# Residue replacements in a minibinder against a Clp protease subunit

The target is the bacterial ATP-dependent Clp protease proteolytic subunit.

Target sequence: MTGQVEDHMANLIVAQLLFLEAENPDKDIHLYINSPGGSVSAGLAIFDTMNFIKPEVSTICMGGAYSMGSFLLAAGQKGKRYSLANARVMIHQPSGGAQGQATDIEINAREILKIRDRLNRILAERTGQPLEKIEKDVERDFWLDAEEAKEYGLVDEVLERRPESL

Starting binder sequence: QRSREEEWQENLELDFEILREIEREERRERGDDDDDDDEERFERALDLLEEFMRKGGMFVIYPDFDPDAVEALFALARAAAR

The predicted pose of the binder on its target:
């Protein structure tokens, strides 16, 4: 799946964030997102770096931000999270699988549920939605256009081309 | 009849047109368009962003699309791909 959030992409984005911080620690950084999501651990590495560095990180959705892509979209500096007018956003709970002995399956399932709880709490804080609503909405794919994403609290503004009128 | 992939690509193209107009206007408002060489580097930076975004993923940059920063970030990306 092209554009997935995975270890190589996360390592690159983390390195680029740190490079830009080093270049000018007082200048905002823009993170453009057109991604179907991917690995939760890779996405959380990017998330933690966004919160760690001194510059504020603005997020901009172009085309689409799904799953961990939409999570990172909402993780931008509040007031500086954007979506282009034609983008689609989707949130859903993490998925996973496990193989092995019954105990191994149980351990992995418990870990996925802990991760889900952590991600849901962050989304609730970032959107201002009640935790219970986040929990219900992410049970299945929850699709939003740009204006719905703004109303839901995933982004702060929708960027539109304004007609030139004189 | 459009497929899902065709619709996504069309939406991305429309979004990038919007982005180009916004960034060009902000550059003019900052007064950064007073040198033809700087204008060419700025437009090239937008072209590189569009090319990268068509492949999907994530891209970090400064808000003013500083061309030196863009070149450094793409050099970093090329090194990581090896």
């Amino acid at each position: 799946m092209t554009g997935q959030v995975e270890d190589h992409m996360a390592n690159l984005i983390v390195a680029q964030l740190l490079f830009l911080e080093a270049e000018n620690p007082d200048k905002d950084i823009h993170l453009y997102i057109n991604s179907p999501g991917g690995s939760v651990s890779a996405g959380l590495a990017i998330f933690d770096t966004m919160n760690f560095i001194k510059p504020e990180v603005s997020t901009i959705c172009m085309g689409g931000a799904y799953s961990m892509g939409s999570f990172l979209l909402a993780a931008g500096q509040k007031g500086k999270r954007y979506s282009l007018a034609n983008a689609r956003v989707m949130i859903h709970q993490p998925s996973g699988g496990a193989q092995g002995q019954a105990t191994d399956i149980e351990i992995n399932a418990r870990e996925i549920l802990k991760i889900r709880d952590r991600l849901n709490r962050i989304l609730a804080e970032r959107t201002g939605q009640p935790l219970e609503k986040i929990e219900k909405d992410v049970e299945r794919d929850f699709w939003l256009d740009a204006e719905e994403a703004k109303e839901y609290g995933l982004v702060d503004e929708v960027l539109e081309r304004r007609p030139e009128s004189l | 009849q459009r497929s899902r992939e065709e619709e996504w690509q069309e939406n991305l193209e429309l979004d990038f047109e919007i982005l180009r107009e916004i960034e060009r206007e902000e550059r003019r408002e900052r007064g950064d368009d007073d040198d033809d060489d700087d204008e060419e580097r700025f437009e090239r930076a937008l072209d590189l962003l569009e090319e990268f975004m068509r492949k999907g993923g994530m891209f970090v940059i400064y808000p003013d699309f500083d061309p030196d920063a863009v070149e450094a970030l793409f050099a970093l990306a090329r090194a990581a791909a090896r």

All structures and binding effects are computed rather than measured, and may be mistaken.

## Helices 1 and 3 and the loop after the strand

With Ala72Leu in binder helix 3, the variant is predicted to match the current lead, here the starting design. Alanine rests against target Phe19, whereas leucine finds no lasting partner. The extra hydrophobic bulk apparently adds nothing, and alanine stays.

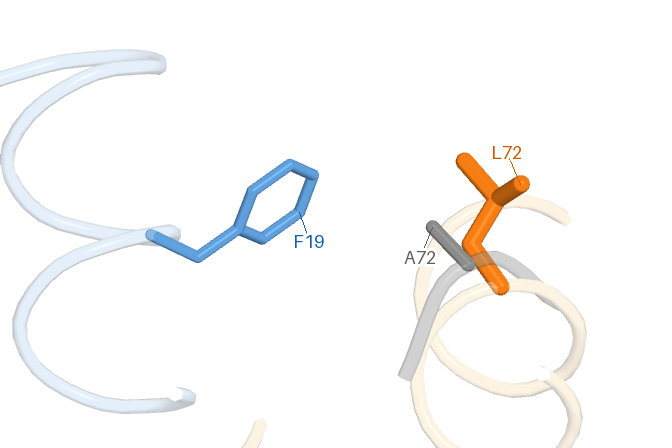
Ala72Leu near target Phe19, with the old side chain in gray, the new one in orange and the target residue in blue. These views use one predicted model apiece and draw its polar contacts as dashes; the text counts only contacts that most of the models share.

Binder helix 1 is altered by Trp8Leu, and the modelled grip stays about as it was. Tryptophan hydrogen-bonds to target Asn34 and lies against Asn34, Gly63 and Tyr66. Leucine keeps none of these contacts, although a new salt bridge between binder Glu21 and target Arg161 may compensate. The replacement is not adopted.

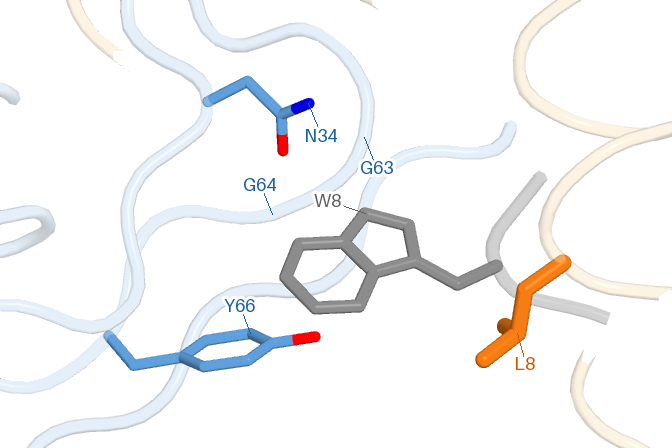
Trp8Leu with target Asn34, Gly63, Gly64 and Tyr66.

With Pro63Leu, the binder is expected to grip the target less well than the current lead. In the loop after the binder's strand, both residues touch target Asp28 and His30, and leucine adds backbone hydrogen bonds to them. However, binder Phe59 and Phe65 lose their packing against target Tyr32. Proline is retained, and its rigid ring may help position these aromatic neighbours.

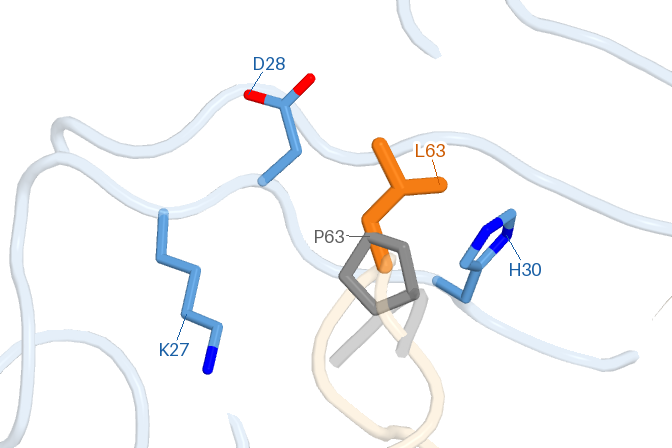
Pro63Leu with target Lys27, Asp28 and His30.

In predicted binding, Ala69Pro makes the binder far inferior to the current lead. This helix 3 alanine has no persistent target contact, yet the variant cannot be placed reliably on the target. Proline lacks the amide hydrogen used in helical bonding and restricts the backbone, so it may distort this segment. Alanine stays.

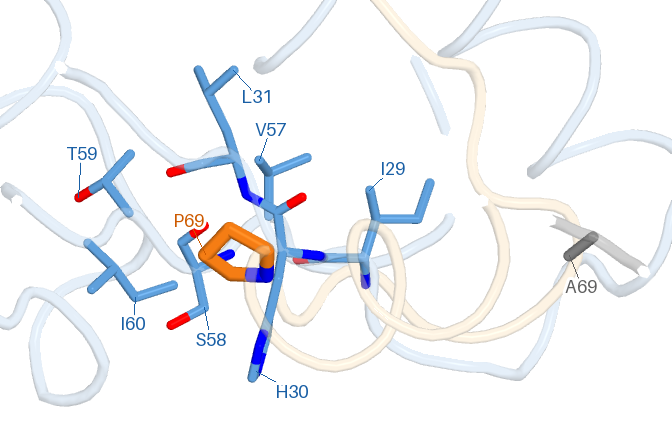
Ala69Pro laid onto the earlier design's pose, with target Ile29 to Leu31 and Val57 to Ile60.

Variant Pro63Leu/Leu76Ile behaves in the model as a severely compromised binder and is discarded. Binder Leu63 again bonds to the backbone of target Asp28, while binder Phe59 loses its packing against target Tyr32. In helix 3, Leu76 lies against target Ala15 and Gln16, but isoleucine only grazes target Leu12. The penalty exceeds that of Pro63Leu alone, suggesting that β-branched isoleucine fits poorly, at least in this combination.

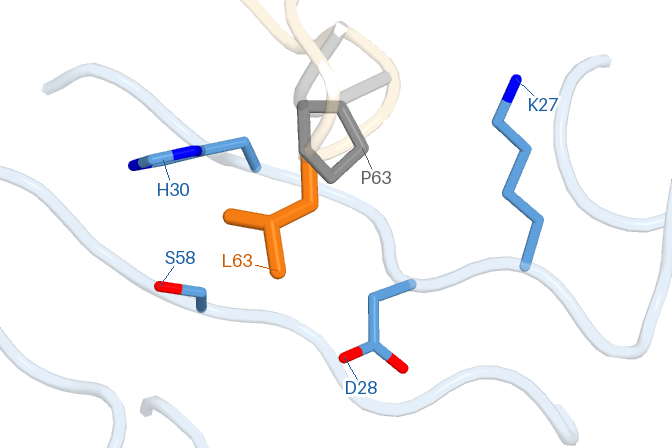
Pro63Leu in the double variant, with target Lys27, Asp28, His30 and Ser58.

## Helix 2 and the end of helix 3

Relative to the current lead, Met53Leu strengthens the predicted association and is carried forward. In helix 2, methionine contacts target Tyr32, Ile33 and Asn34. Leucine exchanges the Ile33 contact for target Met62 and preserves the hydrogen bond from its backbone to Asn34. Its compact, branched shape may suit this partly hydrophobic patch, even though binder Phe59 no longer packs against target Tyr32.

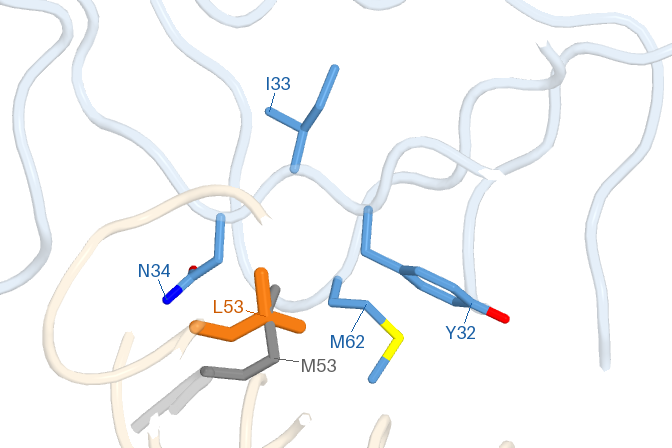
Met53Leu with target Tyr32, Ile33, Asn34 and Met62.

If Leu53Phe is introduced, the current lead is predicted to remain by far the better binder. Phenylalanine has the same partners as leucine, but binder Leu49 and Ala72 lose target Tyr32 and Phe19, respectively, and the backbone of binder Leu73 loses its bond to target Gln16. The larger ring may displace the helices, outweighing new packing along the binder's strand. Leucine is kept.

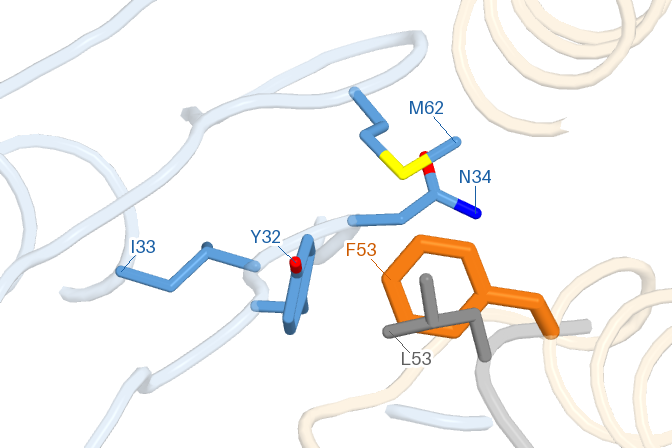
Leu53Phe with target Tyr32, Ile33, Asn34 and Met62.

The binder is altered by Ala80Trp, which leaves its computed grip essentially unchanged. Near the end of helix 3, alanine only brushes target Leu12. Tryptophan covers target His8, Asn11 and Leu12, and its backbone hydrogen-bonds to His8. These added contacts bring no evident benefit, and alanine remains.

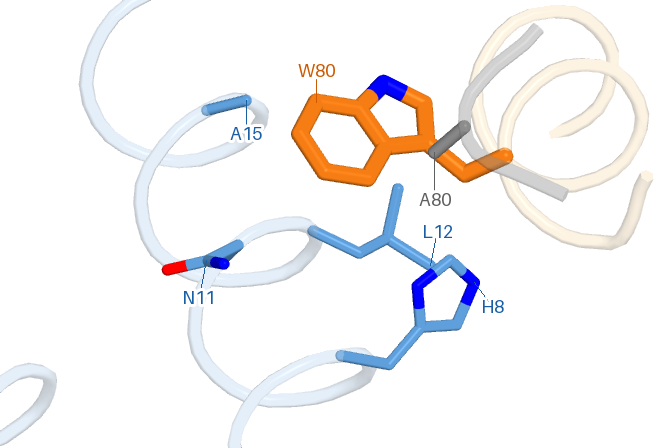
Ala80Trp with target His8, Asn11, Leu12 and Ala15.

## The strand region and helical contacts

With Leu12Arg/Phe59Tyr, the binder is predicted to grip far worse than the current lead, and neither replacement is kept. Leu12 in helix 1 contacts target Asn34, Met62 and Gly63, while Phe59 in the binder's strand pairs with the backbone of target Tyr32. The variant has no dependable binding arrangement. Burying a charge at position 12 could be costly, but the two replacements cannot be judged separately.

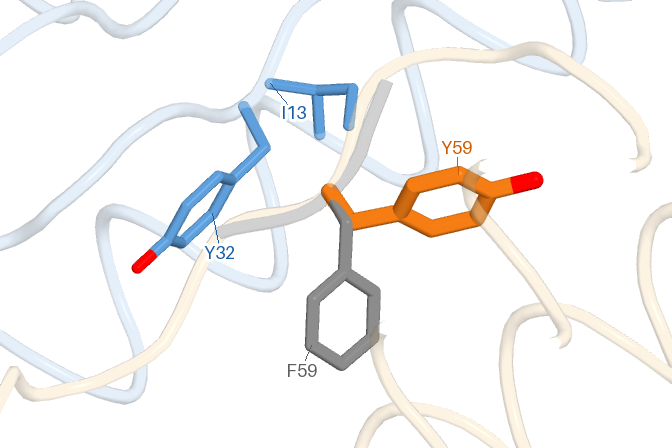
Phe59Tyr with target Ile13 and Tyr32.

In modelled binding, Ile61Ala makes the binder superior to the current lead, which it replaces. This strand residue keeps its backbone pairing with target His30 but gives up contact with target Tyr32, against which binder Phe59 now packs again. Binder Val60 shifts from target Leu31 to Ile13, and binder Met58 loses target Ile33. A smaller side chain may let the strand settle more comfortably.

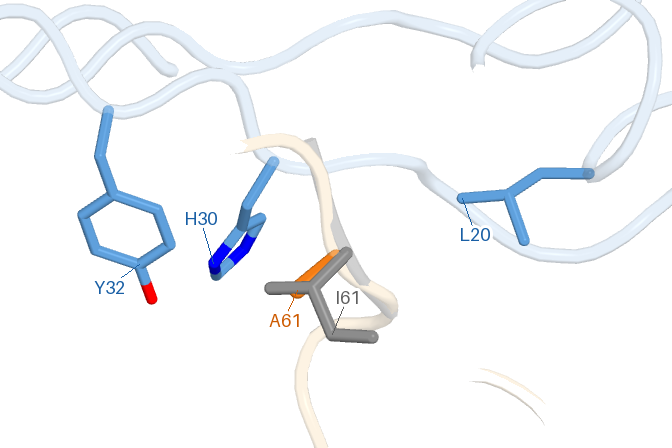
Ile61Ala with target Leu20, His30 and Tyr32.

Variant Leu14Val behaves as a weaker binder than the current lead in the prediction and is set aside. Both residues touch target Asn86 from helix 1, so the contacts do not explain the difference. Valine's lower helix propensity is one possible cause.

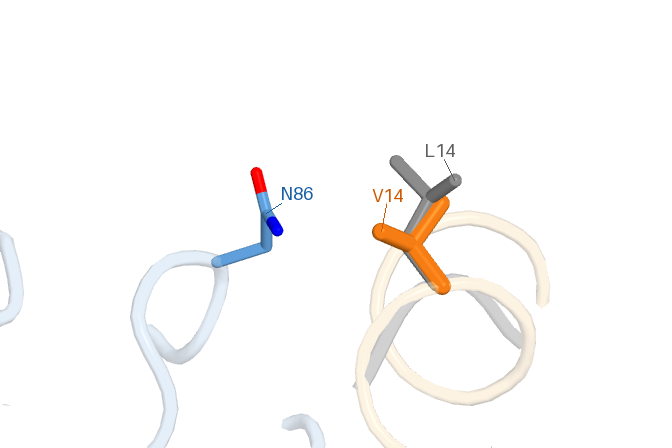
Leu14Val with target Asn86.

Relative to the current lead, Tyr62Ala greatly weakens the computed association. Just past the strand, tyrosine lies against target Leu20 and Lys27 and hydrogen-bonds to the target backbone at Leu20 and Asn24. Alanine scarcely reaches this surface, and the salt bridge from binder Glu21 to target Arg161 also disappears, despite gains elsewhere. Tyrosine is retained, its ring and hydroxyl probably anchoring the loop together.

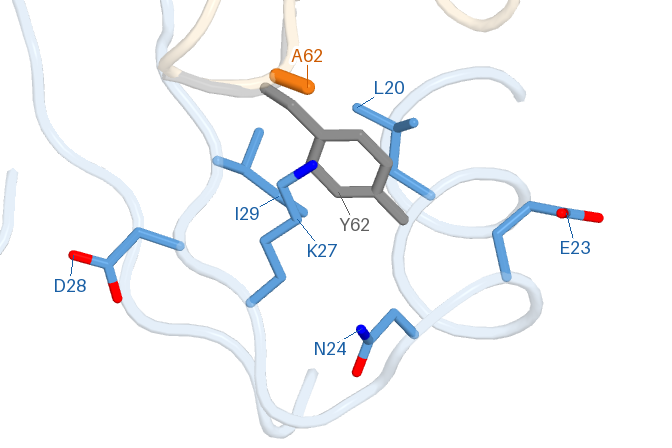
Tyr62Ala with target Leu20, Glu23, Asn24 and Lys27 to Ile29.

If Leu14Phe/Ala80Gly is introduced, the current lead is expected to remain the better binder, so both replacements are dropped. Phenylalanine touches target Asn86 as leucine does, while glycine loses alanine's faint contact with target His8 and Leu12. The backbone bond between binder Lys55 and target Gly3 is also lost. Glycine may loosen helix 3, or the ring may fit poorly, but neither effect is isolated.

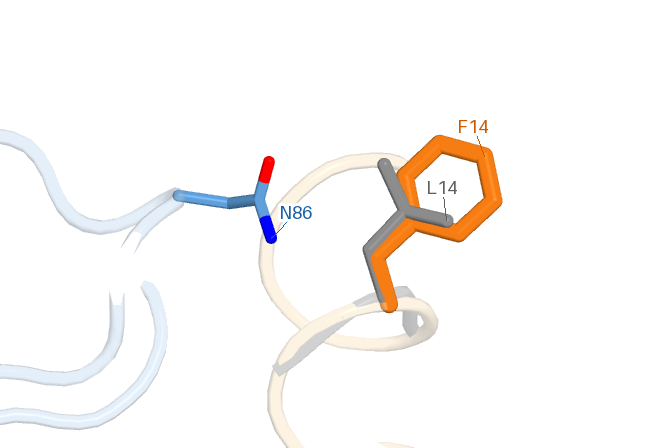
Leu14Phe with target Asn86.

## Around the target's N terminus

The binder is altered by Arg54Leu, and its predicted grip loosens sharply. In helix 2, the backbone of Arg54 hydrogen-bonds to target Thr2, which leucine merely skims. Neighbouring binder Lys55 also loses its backbone bond to target Gly3. Because these are main-chain interactions, the replacement may act by shifting the helix end. Arginine stays.

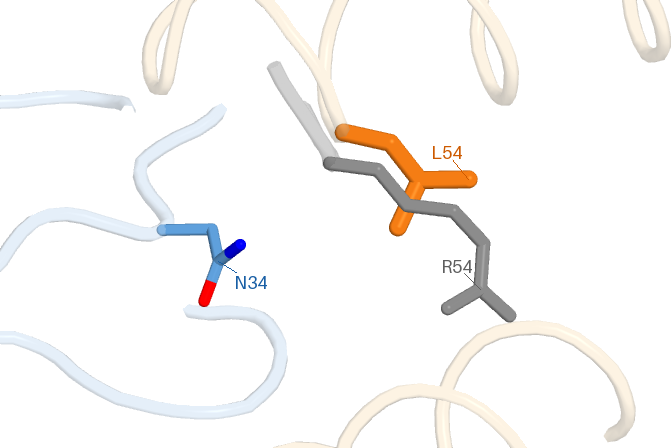
Arg54Leu with target Asn34.

With Trp8Arg/Phe16Met, both in helix 1, the binder is predicted to grip better than the current lead, and the pair is adopted. Arginine preserves tryptophan's hydrogen bond to target Asn34 and much of its packing, loses target Met1 and Gly63, and adds bonds to the target backbone at Thr2 and Asn34. Its guanidinium group is well suited to backbone carbonyls. Methionine, like phenylalanine, contacts target Met62.

Nearby, binder Glu5 engages target Met1 and Thr2, although binder Leu12 loses target Gly63 and binder Arg4 approaches the similarly charged target Arg88. The added hydrogen bonds may explain the gain, but neither replacement can be credited alone.

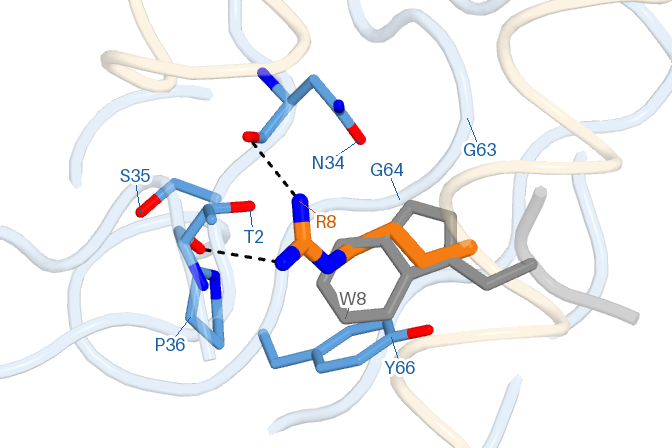
Trp8Arg with target Thr2, Asn34 to Pro36, Gly63, Gly64 and Tyr66.

## The interface as a whole

The best design carries Trp8Arg/Phe16Met/Met53Leu/Ile61Ala. It is predicted to bind far better than the starting design, with a confidently modelled interface.

Final binder sequence: QRSREEERQENLELDMEILREIEREERRERGDDDDDDDEERFERALDLLEEFLRKGGMFVAYPDFDPDAVEALFALARAAAR

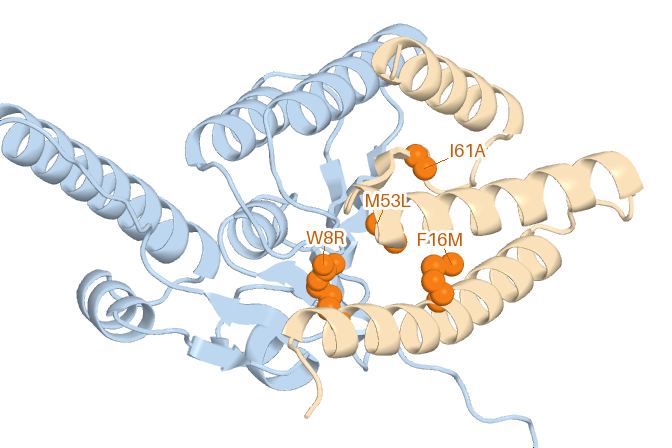
The final complex, with the target in pale blue, the binder in pale orange and side chains that differ from the start as orange spheres.

The predictions favor a binder whose backbone at positions 57, 59 and 61 pairs with target Asn34, Tyr32 and His30, with hydrophobic side chains at 58 and 60 facing the patch around target Ile13. They prefer small alanine at binder position 61, hydrogen-bonding tyrosine at 62 and rigid proline at 63. In helix 2, they favor leucine at 53, beside target Tyr32 and Met62, and arginine at 54.

In helix 1, the favored arrangement has Leu12 against target Met62, Leu14 and hydrogen-bonding Asp15 against target Asn86, and Arg8 together with Met16. Helix 3 contributes leucines at 73 and 76 around target Gln16, while the larger residues tried at 72 and 80 offer no advantage.

The predictions argue against valine at 14, phenylalanine at 53, leucine at 54 or 63, alanine at 62 and proline at 69, as well as the pairs Leu12Arg/Phe59Tyr, Pro63Leu/Leu76Ile and Leu14Phe/Ala80Gly. Overall, they favor preserved backbone pairing, hydrogen bonds to the target's main chain and modestly sized side chains at binder positions 53 and 61.